The binder covers a surface of a Rhizobiaceae thermonuclease family protein made up of an exposed β-strand edge, a hydrophobic patch beside it, and nearby loops bearing aromatic and basic side chains. All structures and binding outcomes described here are computed predictions, not measurements.

Target sequence: MAAEVLRIVDGDTLLVSARPWPQQTVEVFVRLRGIDAPEMKARCRQEREAATAARDRLVRLAGEGTSLLLTNVTGDKYFGRVVADVELPDGSNPAHDLIAAGLALPYDGGRKTSPRCGDAP

Starting binder, a 94-residue minibinder: GRRFLAEFRDGPYTLRLFRDGNETIADFFRNSQPDYRTTARLEIDGDEFILRDLSSNAPPPGENDPNNPPPPGEDDDMFVSTRRMVRQAIRFLQ

Predicted structure:
Amino acid sequence: MAAEVLRIVDGDTLLVSARPWPQQTVEVFVRLRGIDAPEMKARCRQEREAATAARDRLVRLAGEGTSLLLTNVTGDKYFGRVVADVELPDGSNPAHDLIAAGLALPYDGGRKTSPRCGDAP
Amino acid sequence: GRRFLAEFRDGPYTLRLFRDGNETIADFFRNSQPDYRTTARLEIDGDEFILRDLSSNAPPPGENDPNNPPPPGEDDDMFVSTRRMVRQAIRFLQ
């Protein structure tokens, strides 16, 4: 499925304009399969700074106007959101780049157990 | 305000169609999550359509929300269901 990036939301989520068929254009939130990025609205500064770093990396890889290929597209419990594998124009997967750079953790769909802030507000 | 026109269903999804001035508005939701709706402007040109200006009251993607799959038996293709429901809406509007 071809798509174009409209906005990077955070280190693991994009808003895209998707074309599932030539006659249809649908805006949708895309979550990168297999990763968990730090939360932009986390209570502690350490997690918020890490979240900004992850998002900024994703902006450099796939900023507004970037063409994407979406594969293995699956639904979410909310309408308007999907989980997908994403391929950049150079054939790379940004989820793998973020993990390799230490900016996101591998994630398989369970409860988040990664303690980034401990007990800090 | 916006005026309700019709409701369409496909699999686990519902589209509620509204008129708001000169615009056609579509509210979409998963039937198991009826309080969390995604709203879009529906633009129609013959057999083509565009859903744009997406807004939602669901929790932001990736924030404080566990990555949970749809309930069992509700794992349907959102894009296929959207196409089917929007085609019903187009026929209704003609």
């Amino acid at each position: 499925m071809a798509a174009e990036v409209l906005r990077i939301v955070d280190g693991d989520t994009l808003l895209v304009s998707a074309r599932p068929w030539p006659q249809q254009t649908v805006e949708v939130f895309v979550r990168l399969r297999g990763i968990d990025a730090p939360e932009m609205k986390a209570r502690c500064r350490q997690e918020r700074e890490a979240a900004t770093a992850a998002r900024d990396r994703l902006v450099r890889l796939a900023g507004e106007g970037t063409s994407l290929l979406l594969t293995n597209v699956t639904g979410d419990k909310y309408f308007g959101r999907v989980v997908a594998d994403v391929e950049l124009p150079d054939g790379s997967n940004p989820a793998h780049d973020l993990i390799a750079a230490g900016l996101a953790l591998p994630y398989d769909g369970g409860r988040k157990t990664s303690p980034r802030c401990g007990d800090a507000p | 305000g916006r005026r309700f026109l019709a409701e369409f269903r496909d699999g686990p999804y519902t589209l509620r169609l509204f008129r708001d001035g000169n615009e056609t508005i579509a509210d979409f939701f998963r039937n198991s999550q009826p309080d969390y709706r995604t709203t879009a402007r529906l633009e129609i040109d013959g057999d083509e359509f565009i859903l744009r200006d997406l807004s939602s009251n669901a929790p932001p993607p990736g924030e404080n929300d566990p990555n949970n799959p749809p309930p069992p038996g509700e794992d349907d293709d959102m894009f296929v269901s959207t196409r089917r429901m929007v085609r019903q809406a187009i026929r209704f509007l003609q």

In the starting model, the binder's fifth strand pairs with the target's strand edge, with binder F49 and L51 making backbone hydrogen bonds to target Q23, T25 and E27. Both chains have a phenylalanine at position 79. Binder F79 projects from the helix into the patch formed by target M1, P20, W21, V26, V28 and V82. Target F79 sits in a loop and rests against binder Y13, F28, T38 and M78. A long binder loop reaches across target K77, Y78, R81 and Y107.

Each step edits the best design so far, and its edits are carried forward only if the variant ranks higher.

Step 1, M78Q in the binder's helix, leaves the ranking about the same. The methionine lies against target F79 and G80. Glutamine keeps the first contact and hydrogen-bonds to the backbone of target G80 and R81, so polar bonds may be compensating for lost hydrophobic packing. Binder M78 stays.

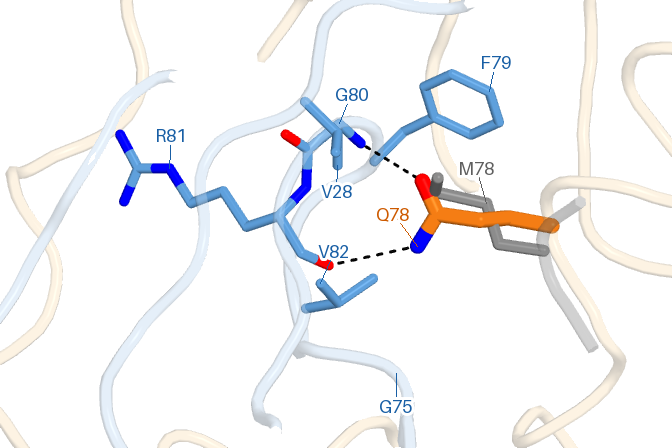
M78Q beside target F79, G80 and R81, with the old side chain in gray, the new one in orange and target residues in blue. Dashes in these pictures mark polar contacts in a single prediction; a bond that most other predictions lack is treated as absent in the text.

Step 2, F28V+P70W+F79I, is predicted to destabilize the complex severely. Beforehand, binder F28 in the third strand touches target F79, loop residue P70 lies on target G75 and D76, and binder F79 occupies the hydrophobic patch. The variant cannot be placed reliably on the target. Removing two aromatic rings from the interface is a plausible cause, but the edits cannot be judged separately.

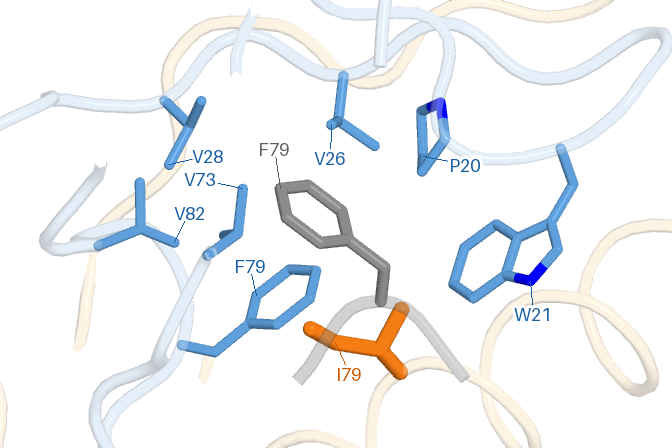
F79I among target P20, W21, V26, V28 and V82.

Step 3, N68G in the long loop, has little effect on predicted binding. The asparagine rests against target K77, whereas glycine forms a backbone hydrogen bond with that residue. The exchange appears roughly even, and the edit is not kept.

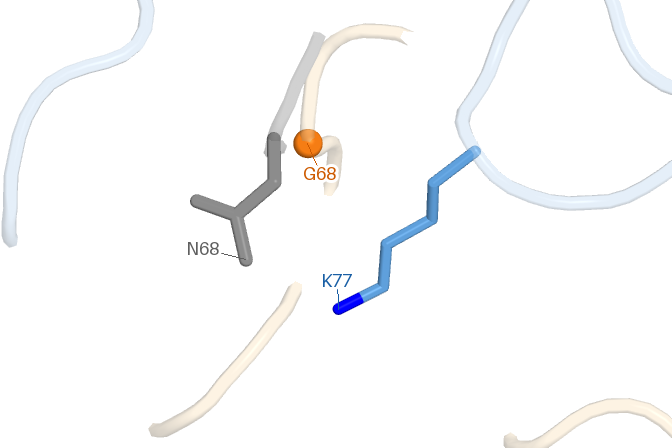
N68G next to target K77.

In step 4, P60W in the same loop ranks level with the starting design. Proline only grazes target R81, while tryptophan spreads over target V9, T13, F29 and R81. The added surface brings no clear benefit, perhaps because the loop gives up the rigidity of a proline.

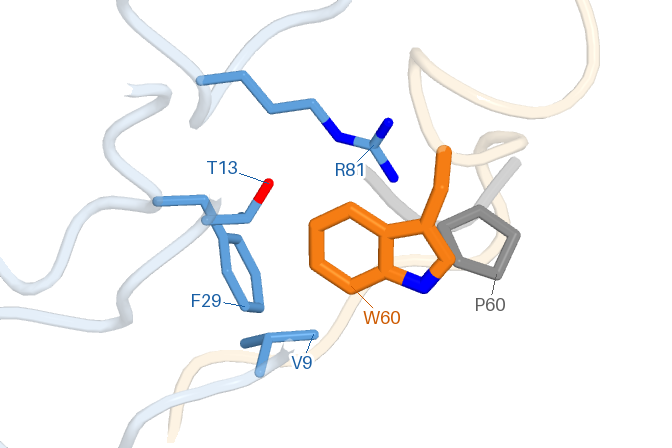
P60W with target V9, T13, F29 and R81.

Step 5, D47Y in the loop before the fifth strand, is expected to reduce affinity. Either residue makes only marginal contact with target Q23, so the local contacts do not explain the result. Farther away, binder R30 and P59 lose hydrogen bonds to target K77 and R81, respectively, which suggests a shift in how the binder sits.

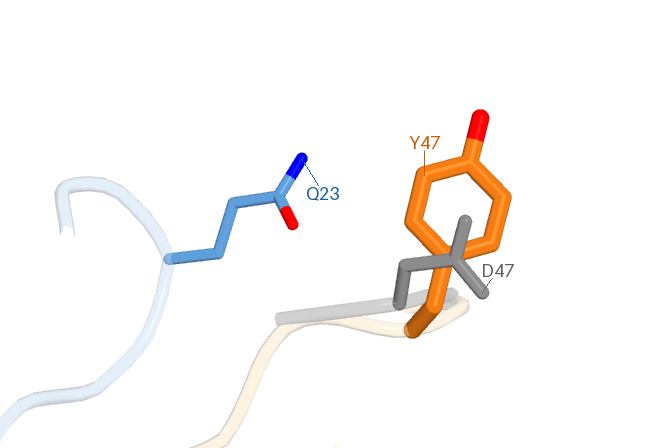
D47Y near target Q23.

Step 6, F29Y in the third strand, is about equal by the score. Both rings lie at the fringe of target F79, and the added hydroxyl finds no target partner. Binder R30 loses its hydrogen bond to the backbone of target K77 here too, so that loss alone probably does not account for step 5.

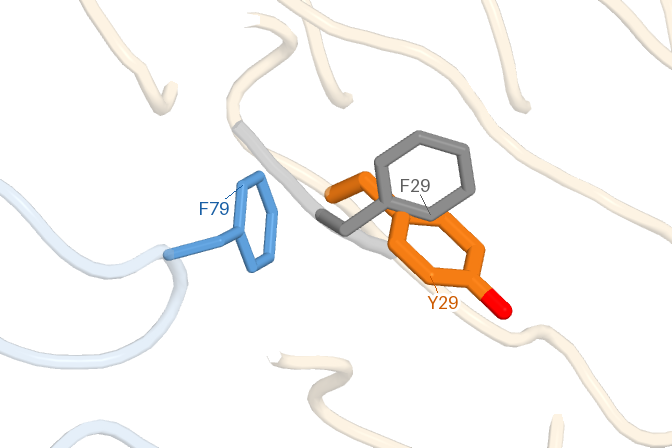
Binder F29Y near target F79.

Step 7, F79Y in the binder's helix, is predicted to weaken binding greatly. Tyrosine still meets target M1, P20, W21 and V26, but loses V28 and V82, and the backbone bond between binder F49 and target Q23 disappears. The likely reason is that this nonpolar site accommodates a hydroxyl poorly: the group needs extra room, and burying it without a hydrogen-bond partner is costly.

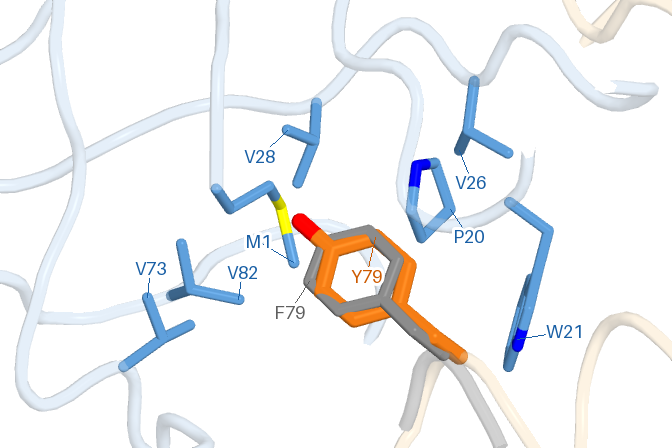
F79Y among target M1, P20, W21, V26, V28 and V82.

In step 8, N68W+M78S+F79Y ranks far lower. The original residues contact target K77, target F79 and G80, and the hydrophobic patch, respectively. The variant's placement is too uncertain for new contacts to be read. F79Y alone causes a large drop and could suffice here, leaving the effects of the other two edits unknown.

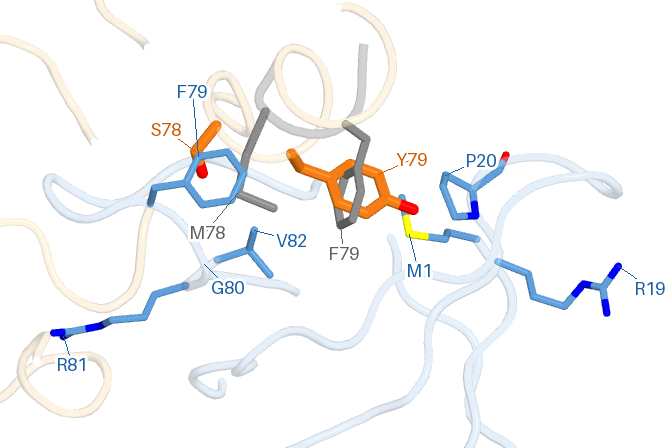
F79Y and M78S, with the variant laid onto the earlier design's pose, near target M1, P20, F79, G80 and V82.

Step 9, F29W in the third strand, is predicted to stabilize the complex. Like phenylalanine and tyrosine at this position, tryptophan scarcely reaches target F79, so the contacts offer no explanation. The larger ring might support the binder's own fold, though that is conjecture. F29W is carried forward.

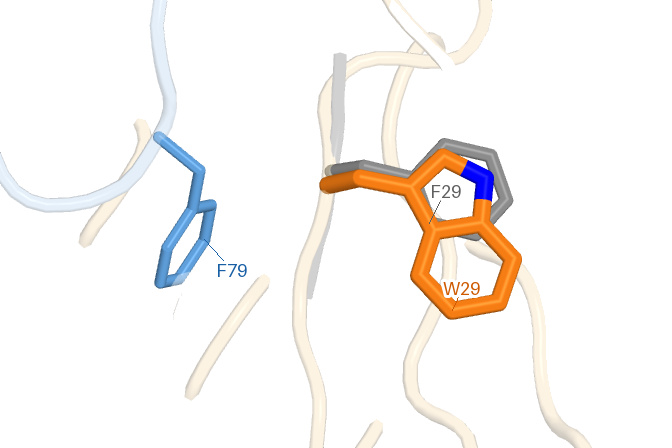
Binder F29W near target F79.

Step 10, R52K in the fifth strand, leaves expected affinity essentially unchanged. Both side chains lie against target E27. Each is long and positively charged, which probably makes them similarly suitable neighbours for a glutamate. The binder keeps R52.

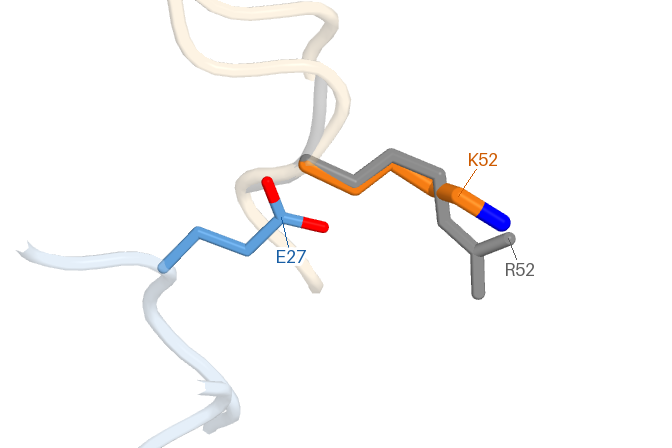
R52K beside target E27.

Step 11, L54F+N64G+R83K, is inferior by the score. In the fifth strand, binder L54 makes a backbone hydrogen bond to target E27, whereas phenylalanine touches target V26 and E27 without that bond. In the helix, lysine retains the arginine's contact with target W21 but loses Q24. Binder loop position 64 is peripheral before and after. Either loss could matter, as could the flexibility of glycine, and no single edit can be blamed.

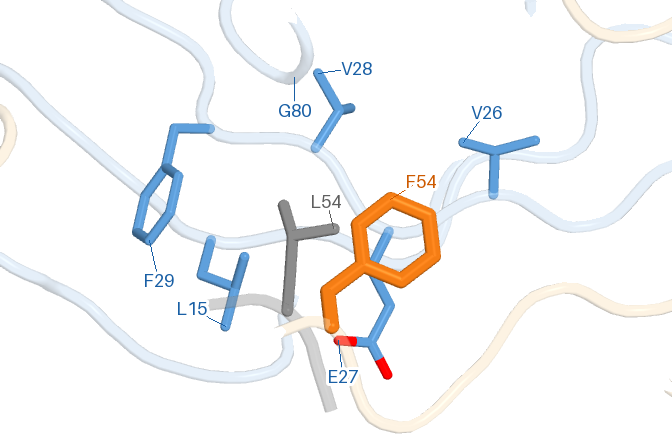
L54F with target L15, V26, E27 and F29.

Step 12, D53F in the fifth strand, is expected to enhance affinity. Aspartate places a negative charge close to target E27. Phenylalanine removes that charge, preserves the backbone hydrogen bond to E27, and settles against target L15 and F29. Binder R52 now forms a salt bridge with target E27, and binder F79 also reaches target A18. Relief of repulsion and new hydrophobic packing probably both contribute. D53F joins F29W in the best design so far.

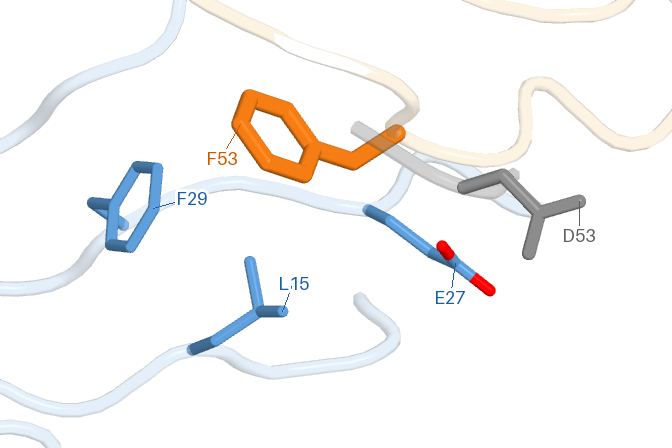
D53F with target L15, E27 and F29.

Step 13, D47M+R52E+A58I, is predicted to destabilize the complex sharply, and no dependable bound arrangement emerges. Before the edits, binder D47 skims target Q23, binder R52 pairs with target E27, and binder A58 in the long loop touches target Y78 while its backbone bonds to target R81. Reversing the charge beside E27 could turn attraction into repulsion, and isoleucine could crowd the loop, but neither effect is tested alone.

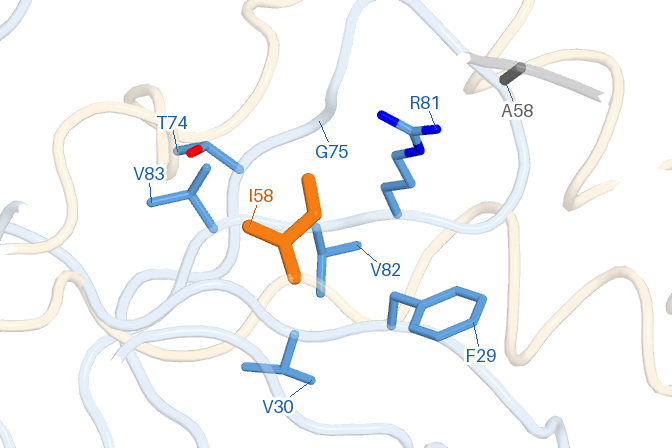
A58I, with the variant laid onto the earlier design's pose, near target F29, G75, R81 and V82.

In step 14, F49I in the fifth strand ranks about the same as the best design so far. Isoleucine gives up the ring's contact with target Q24 but keeps the backbone bonds to target Q23 and T25. Binder E48 also gains a salt bridge to target R19. Strand pairing uses main-chain atoms, which may explain why another strand-favoring residue is tolerated. The edit is not retained.

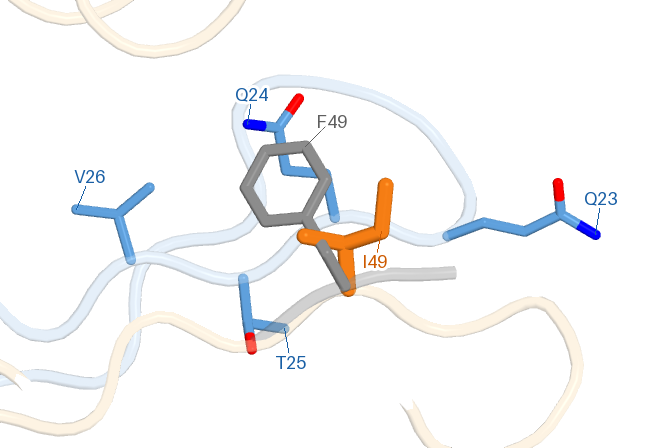
F49I along target Q23, Q24, T25 and V26.

Step 15, L51W in the same strand, is predicted to weaken binding. Backbone pairing with target T25 and E27 survives, and tryptophan adds packing against target E27 and F79 to leucine's contact with V26. However, binder T38 no longer rests against target F79, and binder F79 loses target A18. The bulky ring seems to make its contacts at its neighbours' expense.

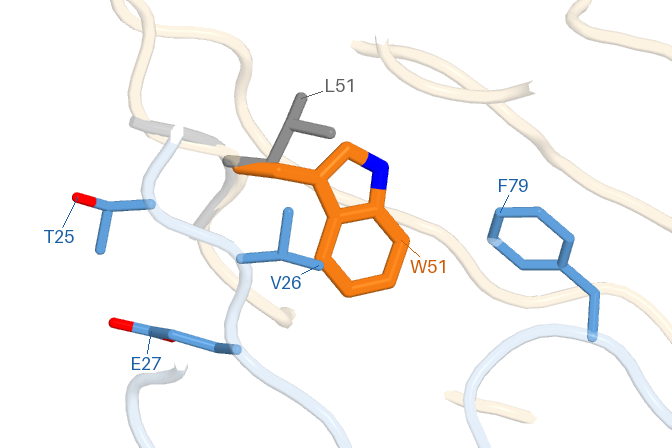
L51W with target T25, V26, E27 and F79.

Step 16, E48A+P66N+R83Q, makes no clear difference to predicted stability. Alanine in the fifth strand touches target Q23, as glutamate does. In the long loop, asparagine loses the proline's packing against target Y107 and K112 and its backbone bond to target R31. In the helix, glutamine keeps the contacts with target W21 and Q24 and adds a hydrogen bond to Q24. Gains and losses may cancel, and the variant is set aside.

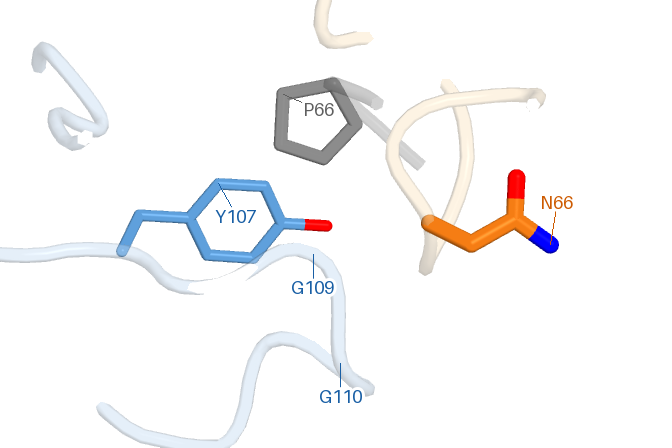
P66N, with the old binder laid onto the new pose, near target Y107, G109 and G110.

Step 17, A40Y+E48A+F49W, is predicted to strengthen binding. Binder A40 in the fourth strand has no consistent target contact, whereas tyrosine reaches target V26 and F79 and hydrogen-bonds to the backbone of target E27. Binder W49 maintains the strand pairing and the contact with target Q24 while adding V26, and binder A48 still touches target Q23. Elsewhere, binder F53 loses target L15. Fuller packing around target V26 is a plausible explanation, although no edit is isolated. All three are carried forward.

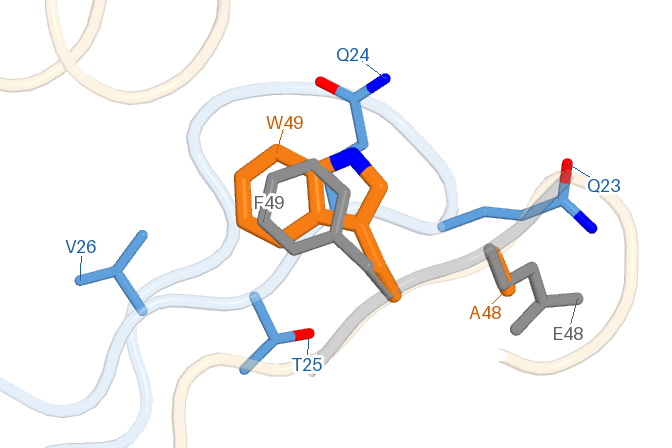
F49W and E48A along target Q23, Q24, T25 and V26.

The best design overall is the step 17 variant, which carries F29W+A40Y+E48A+F49W+D53F. It ranks far higher than the start, and its interface is predicted with confidence.

Final sequence: GRRFLAEFRDGPYTLRLFRDGNETIADFWRNSQPDYRTTYRLEIDGDAWILRFLSSNAPPPGENDPNNPPPPGEDDDMFVSTRRMVRQAIRFLQ

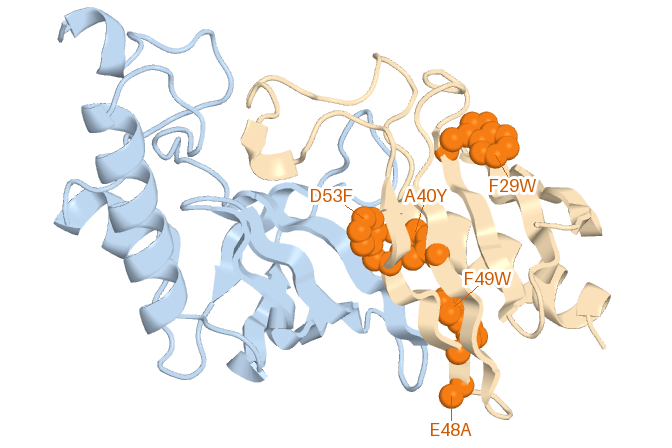
The whole final complex, with the target in pale blue, the binder in pale orange and the side chains that differ from the start as orange spheres.

Against this target, the predictions favor a binder that pairs a strand with target Q23, T25 and E27 and places a phenylalanine, binder F79, in the adjoining hydrophobic patch. Even tyrosine is strongly disfavored there. Along the pairing strand, binder position 49 accepts different hydrophobic side chains, while position 51 does better with leucine than with tryptophan. Near target E27, the models favor phenylalanine over aspartate at binder position 53 and accept either arginine or lysine at 52. Acidic residues at these two positions look best avoided, although the evidence at 52 comes only from a combined edit.

The favored design also surrounds target F79 with binder Y13, F28, T38, Y40 and M78. Binder Y40, A48 and W49 are supported as a set, and binder W29 is preferred for reasons the contacts do not reveal. In the long loop, neither single edit changes the ranking appreciably. Extra contact alone is therefore a poor guide: the predictions favor large side chains where they replace a repulsive charge or appear to fill unused space, provided the strand pairing and the packing around both F79 residues remain intact.